# Reading a nanobody interface on 3-hydroxyacyl-CoA dehydrogenase

The surface this nanobody covers combines a helical patch of aromatic and acidic side chains with neighbouring loops and a strand bearing arginines. It belongs to 3-hydroxyacyl-CoA dehydrogenase from an Actinomycetes bacterium.

Target sequence: MSHTVLTSPAEDPAEPEKLTSIDAREHFERQFTPTSLLPDPATFAMNLTRRTIEVLQGARDVTQIARWVTDDVYFSLLDQINARTRKMSLIAPGAKPRTLRNFTLTTVKISEPREGIIEACVMVSGSRRCRAVALRLEGLDNRWRASSFALL

Starting nanobody (VHH): QVQLVETGGGLVQAGGSLRLSCAASGSTSGIFRMGWFRQAPGKEREFVATINWISGDIYYADSVKGRFTISRDNGKNMVYLQMHSLKPEDTAIYYCAAEVYLAGSRDRFKSYWGQGTQVTVSS

Backbone model:
Amino acid sequence: MSHTVLTSPAEDPAEPEKLTSIDAREHFERQFTPTSLLPDPATFAMNLTRRTIEVLQGARDVTQIARWVTDDVYFSLLDQINARTRKMSLIAPGAKPRTLRNFTLTTVKISEPREGIIEACVMVSGSRRCRAVALRLEGLDNRWRASSFALL
Amino acid sequence: QVQLVETGGGLVQAGGSLRLSCAASGSTSGIFRMGWFRQAPGKEREFVATINWISGDIYYADSVKGRFTISRDNGKNMVYLQMHSLKPEDTAIYYCAAEVYLAGSRDRFKSYWGQGTQVTVSS
Repeated sequence: MSHTVLTSPAEDPAEPEKLTSIDAREHFERQFTPTSLLPDPATFAMNLTRRTIEVLQGARDVTQIARWVTDDVYFSLLDQINARTRKMSLIAPGAKPRTLRNFTLTTVKISEPREGIIEACVMVSGSRRCRAVALRLEGLDNRWRASSFALL
Repeated sequence: QVQLVETGGGLVQAGGSLRLSCAASGSTSGIFRMGWFRQAPGKEREFVATINWISGDIYYADSVKGRFTISRDNGKNMVYLQMHSLKPEDTAIYYCAAEVYLAGSRDRFKSYWGQGTQVTVSS
């Protein structure tokens, strides 16, 4: 079923000026894709985790993962990258950012609370400690896309 | 701070073709998605097509799939809607929309709309 118009259920009747300011983001259409039509989510979660950590370390351009994350995640990662770059320029001029820190992905745990929605936890082992990455994957428009990504 | 100007609308017979263009100007560096919507008299504005130049994703409304093609000029904030096999039901004001990412803002995304261009398809 195609989706032609998005409106807020709580929206009051709008004045003419407010109707012309409707956020176009709410009107863009997205189509759910069931898990059975998509690649193995555990493998996808591990691959995306590795690449996203490389992005956060400055070793991979964030545009290389743009197709595999939602816009919200993409811009959140970009904000983190830009904030880190600005901070390092101010407090340690000429210091290299941490690039290619050694880490290993050890395990992945998957749950599927709803068809086409995957919650994944990937364990990341570094030199000093082990950290967890939490991802939410959604089947959208014939691809897995991370709708959240958190390095804990 | 983004201005969108649509061109290319007009009157065309059923079965005909038109190409709409949309140029973005102003503070355009944050634009990452543009698209087309339309509004017929007495109806709500409905989605037609969108293109995202970060992900490369293109989407169409079911009613226009196979007849309309959205594209963009590489490296420019220009978007096009090539319309073929036009029907009287396609008669509407066509609006260009752009979505902008606003770094550092509490509201991280903002939408802008053009003034629209009339497309009239006569039977």

All structures and outcomes here are computed predictions about the interface, not measurements. Residues are numbered sequentially along each chain, without an antibody numbering scheme. Each candidate is built from and compared with the current lead, the best design so far.

## Candidate 1: F32Y+Y101F+F109Y

Would swapping the starting design for F32Y+Y101F+F109Y improve predicted binding?

Result: No, a large setback.

In the starting design, binder F32 in CDR1 and Y101 and F109 in CDR3 gather around target F75, and Y101 hydrogen-bonds to target D79. The substitutions only add or remove hydroxyl groups, yet the candidate cannot be placed reliably on the target, leaving the cause unresolved.

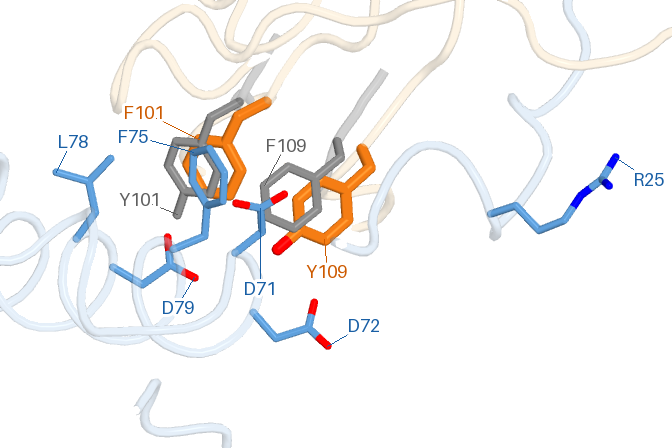
F109Y and Y101F near target D71, F75 and D79, with old side chains gray, new ones orange and target residues blue. Throughout, dashed lines are the polar contacts of just the one model drawn; some don't hold up in repeat predictions, and the text doesn't count them.

## Candidate 2: N52H

What is the predicted binding outcome of N52H?

Result: An improvement.

At this CDR2 position, asparagine and histidine both hydrogen-bond to target D71. New packing appears elsewhere, between binder S55 and target R67 and between binder F109 and target D71. Histidine may seat the loops better while preserving the polar link. This candidate becomes the current lead.

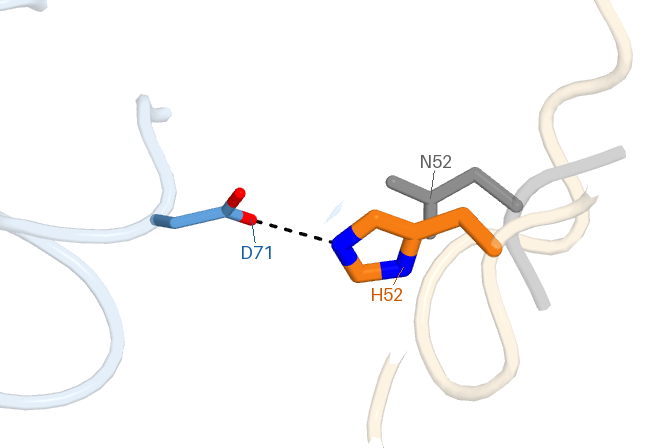
N52H beside target D71.

## Candidate 3: F32K

Should F32K be considered a downgrade from the current lead?

Result: Yes, a large predicted downgrade.

Binder F32 rests against target D71 and F75. With lysine there, no trustworthy binding arrangement emerges. A flexible, charged chain is plausibly a poor replacement for a flat ring against the target's phenylalanine.

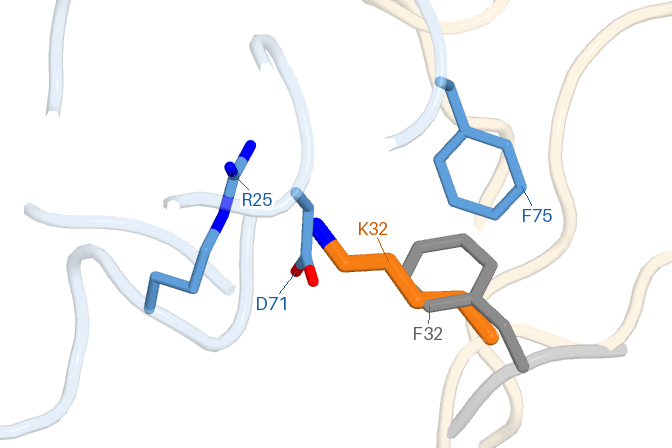
F32K laid onto the earlier design's pose, with target R25, D71 and F75.

## Candidate 4: R33K+W53L+S55T+K110F

Would replacing the current lead with R33K+W53L+S55T+K110F improve our hit?

Result: Yes, a predicted improvement.

Binder K33 in CDR1 keeps the salt bridge to target D71 and no longer lies near target R25, which may relieve repulsion between positive charges. Binder T55 retains packing against target A66 and R67, while positions 53 and 110 have no consistent contact before or after. The nanobody shifts, and its Y59 gains a hydrogen bond to target D141. No substitution can be credited alone, and all four are carried forward.

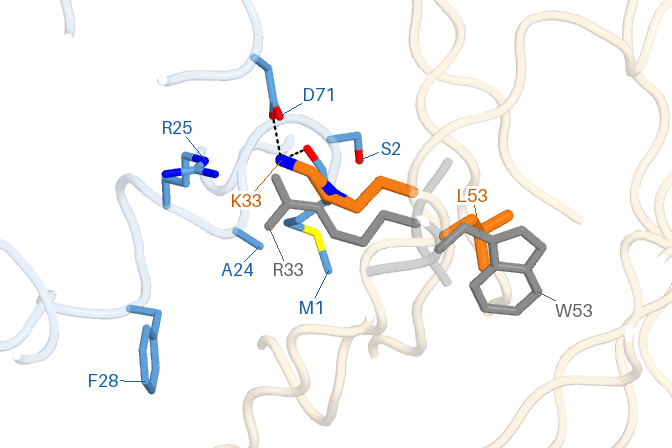
R33K and W53L, with target R25, F28 and D71.

## Candidate 5: H52F

What does H52F do to modelled binding?

Result: A large reduction.

Binder H52 hydrogen-bonds to target D71, whereas phenylalanine only grazes target A66 and D71. The pose moves, and binder T55 loses contact with target A66. Since asparagine and histidine both supply the bond and both fare better, a polar partner appears to matter more here than a ring alone.

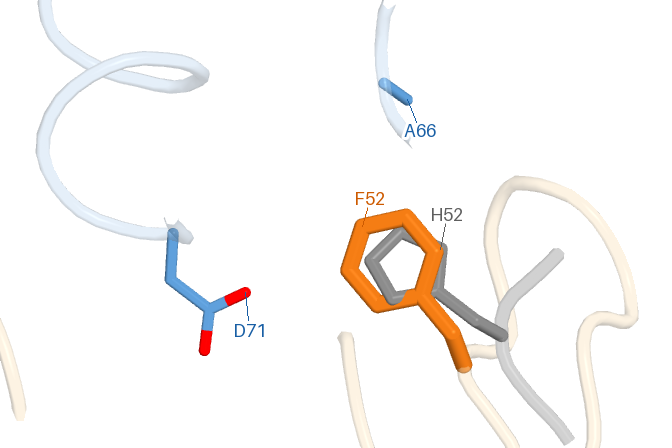
H52F near target A66 and D71.

## Candidate 6: K33R+T55S+E99T

Is K33R+T55S+E99T a downgrade from the current lead?

Result: Yes, a predicted downgrade.

Binder positions 33 and 55 return to their starting residues. R33 keeps the salt bridge to target D71 and packs against target A24 and F28, but again approaches a positive charge, now target R30. Binder S55 keeps threonine's contacts, and position 99 has no stable partner either way. Repulsion may contribute, as may the packing that binder F32, I54 and F109 lose in the shifted pose.

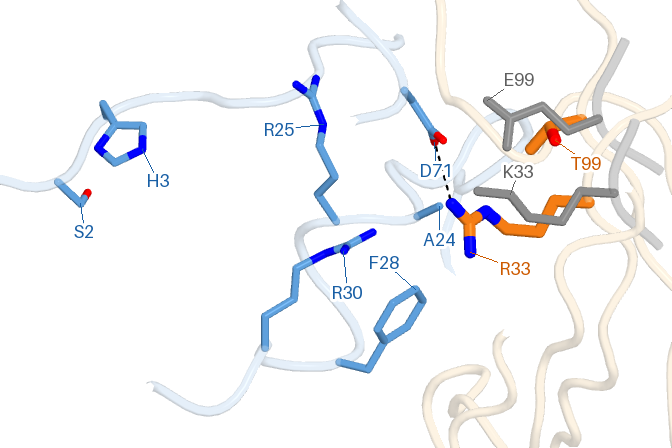
K33R and E99T, with target A24, F28, R30 and D71.

## Candidate 7: I54S

Would adopting I54S improve predicted binding?

Result: No, a large setback.

Binder I54 in CDR2 lies against target Y74 and F75. Serine makes no lasting contact, and the pose changes. A small polar side chain probably cannot cover this aromatic surface as isoleucine does.

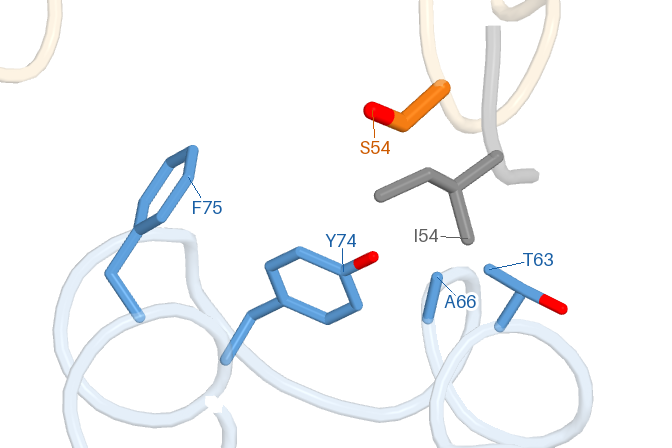
I54S near target Y74 and F75.

## Candidate 8: F32K

What is the computed binding outcome of F32K on the current lead, which now carries K33?

Result: A large reduction.

This time there is a pose to inspect. Binder K32 still touches target D71 and F75 and adds a salt bridge to D71. However, binder K33 loses its own bridge to that aspartate, and binder Y59 loses its hydrogen bond to target R145. The adjacent lysines may compete for one partner, so a new salt bridge need not be a net gain.

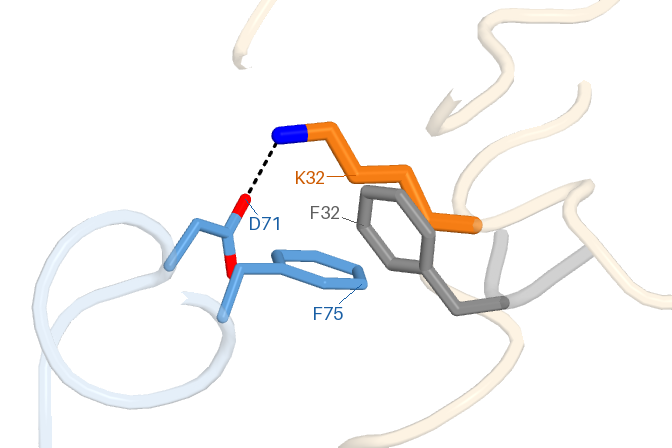
F32K beside target D71 and F75.

## Candidate 9: T50D+Y101E+F109I

Should we regard T50D+Y101E+F109I as a downgrade?

Result: Yes, a large predicted downgrade.

Binder D50 gains packing with target F28 and a salt bridge to target R30, where threonine has no steady partner. But binder E101, though still against target F75, loses tyrosine's hydrogen bond to target D79. Binder I109 only skims the surface, giving up phenylalanine's packing on target D71, D72 and F75. Losing these CDR3 rings may outweigh the gains.

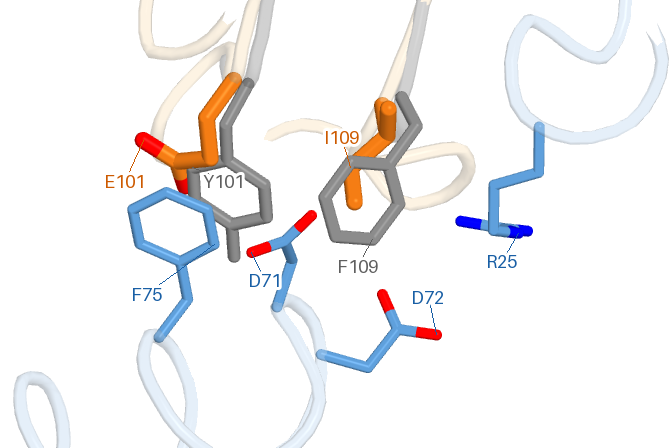
F109I and Y101E near target D71, D72 and F75, with the old binder laid onto the new pose.

## Candidate 10: E99F+D107R+F110L

Would trading the current lead for E99F+D107R+F110L improve our hit?

Result: Yes, a predicted improvement.

None of these CDR3 positions consistently touches the target beforehand. In the shifted pose, binder F99 packs against target A24, and binder R107 meets target S76 and forms a salt bridge with target D79. Binder L110 still has no regular partner. Turning a negative charge positive suits the acidic helix, although its share of the gain is not isolated. All three substitutions enter the current lead.

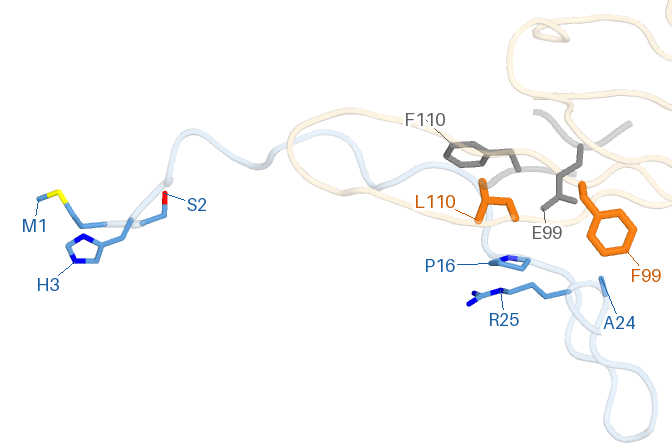
E99F and F110L, with target P16, A24 and R25.

## Candidate 11: I54Y+T55Q+Y59I+Y101P

How does I54Y+T55Q+Y59I+Y101P affect expected binding?

Result: A large reduction.

In the current lead, binder I54 covers target Y74, and binder T55 meets target A66 and R67. Binder Y59 hydrogen-bonds to target D141 and R145, and binder Y101 to target D79. Isoleucine and proline side chains cannot make those bonds, and proline also constrains the backbone. Without a dependable pose, these remain possible explanations.

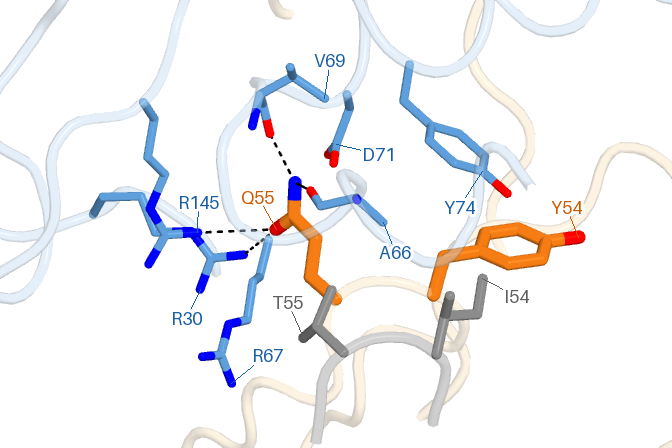
T55Q and I54Y near target A66, R67 and Y74.

## Candidate 12: I54L+Y59W+F109Y+S111I

Does I54L+Y59W+F109Y+S111I count as a downgrade?

Result: Yes, a large predicted downgrade.

Binder L54 stays against target Y74. Binder W59 keeps the hydrogen bond to target D141 but loses that to target R145. As the pose moves, binder Y109 and I111 gain backbone hydrogen bonds to target I22 and T20, respectively, while binder F37 and F99 lose packing on target I22 and A24. These mixed changes do not readily explain so large a drop.

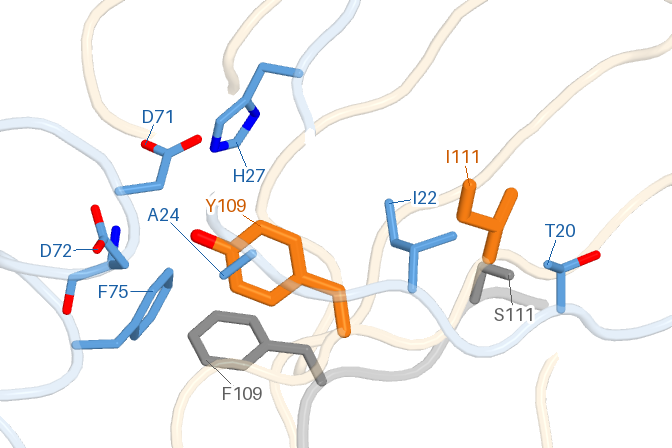
F109Y and S111I near target T20, I22, D72 and F75.

## Candidate 13: H52R+Y101D+A103K+R107N

Would switching to H52R+Y101D+A103K+R107N improve modelled binding?

Result: No, a large setback.

Binder R52 replaces histidine's hydrogen bond to target D71 with a salt bridge and bonds to the target backbone at A66 and V69, but approaches positively charged target R145. Meanwhile, target D79 loses its hydrogen bond from binder Y101, its salt bridge from R107 and a faint touch from A103. Abandoning that aspartate plausibly contributes.

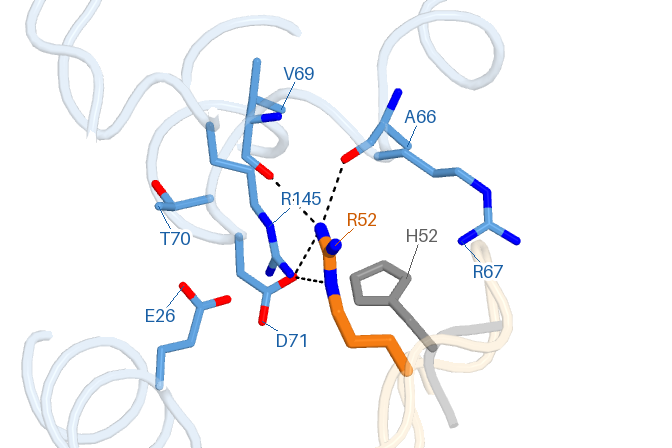
H52R with target A66, V69, D71 and R145.

## Candidate 14: F32Q+Y59E+R107L

What is the predicted binding outcome of F32Q+Y59E+R107L?

Result: A large reduction.

The substitutions remove a ring against target F75, the tyrosine bonded to target D141 and R145, and the charge paired with target D79. The candidate has no reliable placement, so any of these losses could be responsible.

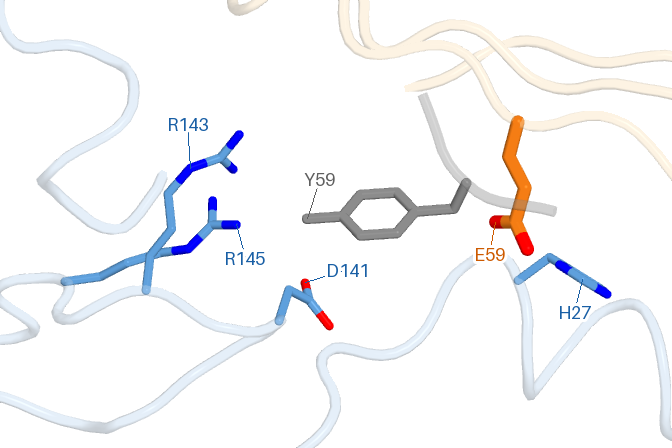
Y59E near target H27, D141, R143 and R145.

## Candidate 15: T50S

Should T50S be considered a downgrade from the current lead?

Result: No, essentially a lateral move in the prediction.

Binder T50 has no persistent contact, and serine only brushes target F28. The pose shifts and binder Y59 loses packing on target H27, apparently at little cost. The current lead is kept.

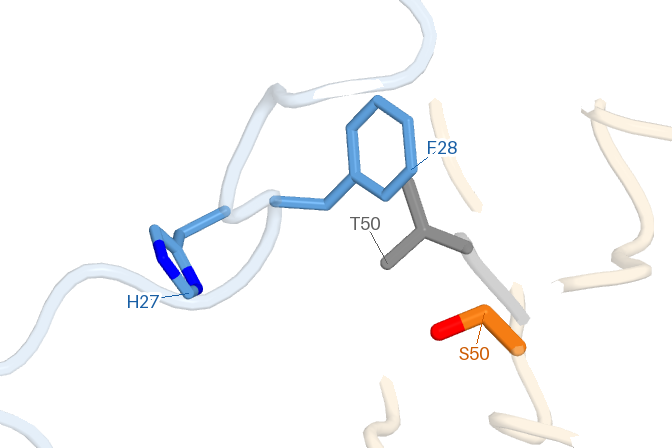
T50S near target H27 and F28.

## The resulting design

Candidate 10 is the best overall, with predicted binding far better than the start. It carries R33K+N52H+W53L+S55T+E99F+D107R+K110L.

Final sequence: QVQLVETGGGLVQAGGSLRLSCAASGSTSGIFKMGWFRQAPGKEREFVATIHLITGDIYYADSVKGRFTISRDNGKNMVYLQMHSLKPEDTAIYYCAAFVYLAGSRRRFLSYWGQGTQVTVSS

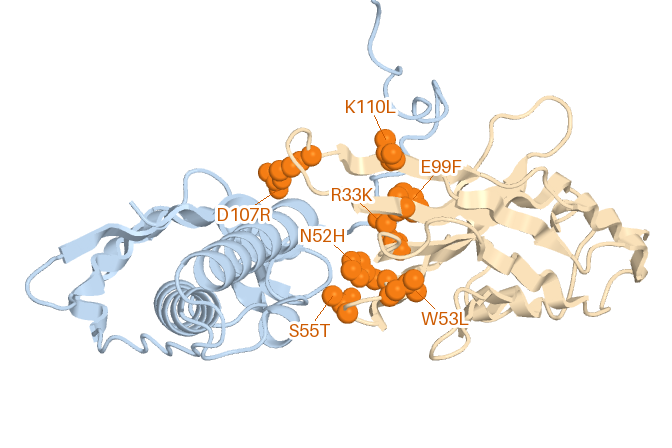
The whole final complex, with the target pale blue, the binder pale orange and side chains that differ from the start as orange spheres.

## What this target wants from a binder

The predictions favor hydrophobic cover for the target's aromatic patch and polar partners for the acids beside it. Single substitutions give the clearest evidence: binder position 32 favors phenylalanine over lysine against target F75, position 54 favors isoleucine over serine against target Y74, and position 52 favors histidine, hydrogen-bonded to target D71, over asparagine or phenylalanine.

Grouped substitutions give more tentative support to binder Y59 at target D141 and R145, binder Y101 and R107 at target D79, binder F109 at target F75, and binder F99 at target A24. Binder position 50 accepts threonine or serine.

The predictions argue against stripping away the contacting rings, leaving target D79 unpartnered or placing arginine near the target's own arginines. They favor new salt bridges when the existing packing and hydrogen bonds survive alongside them.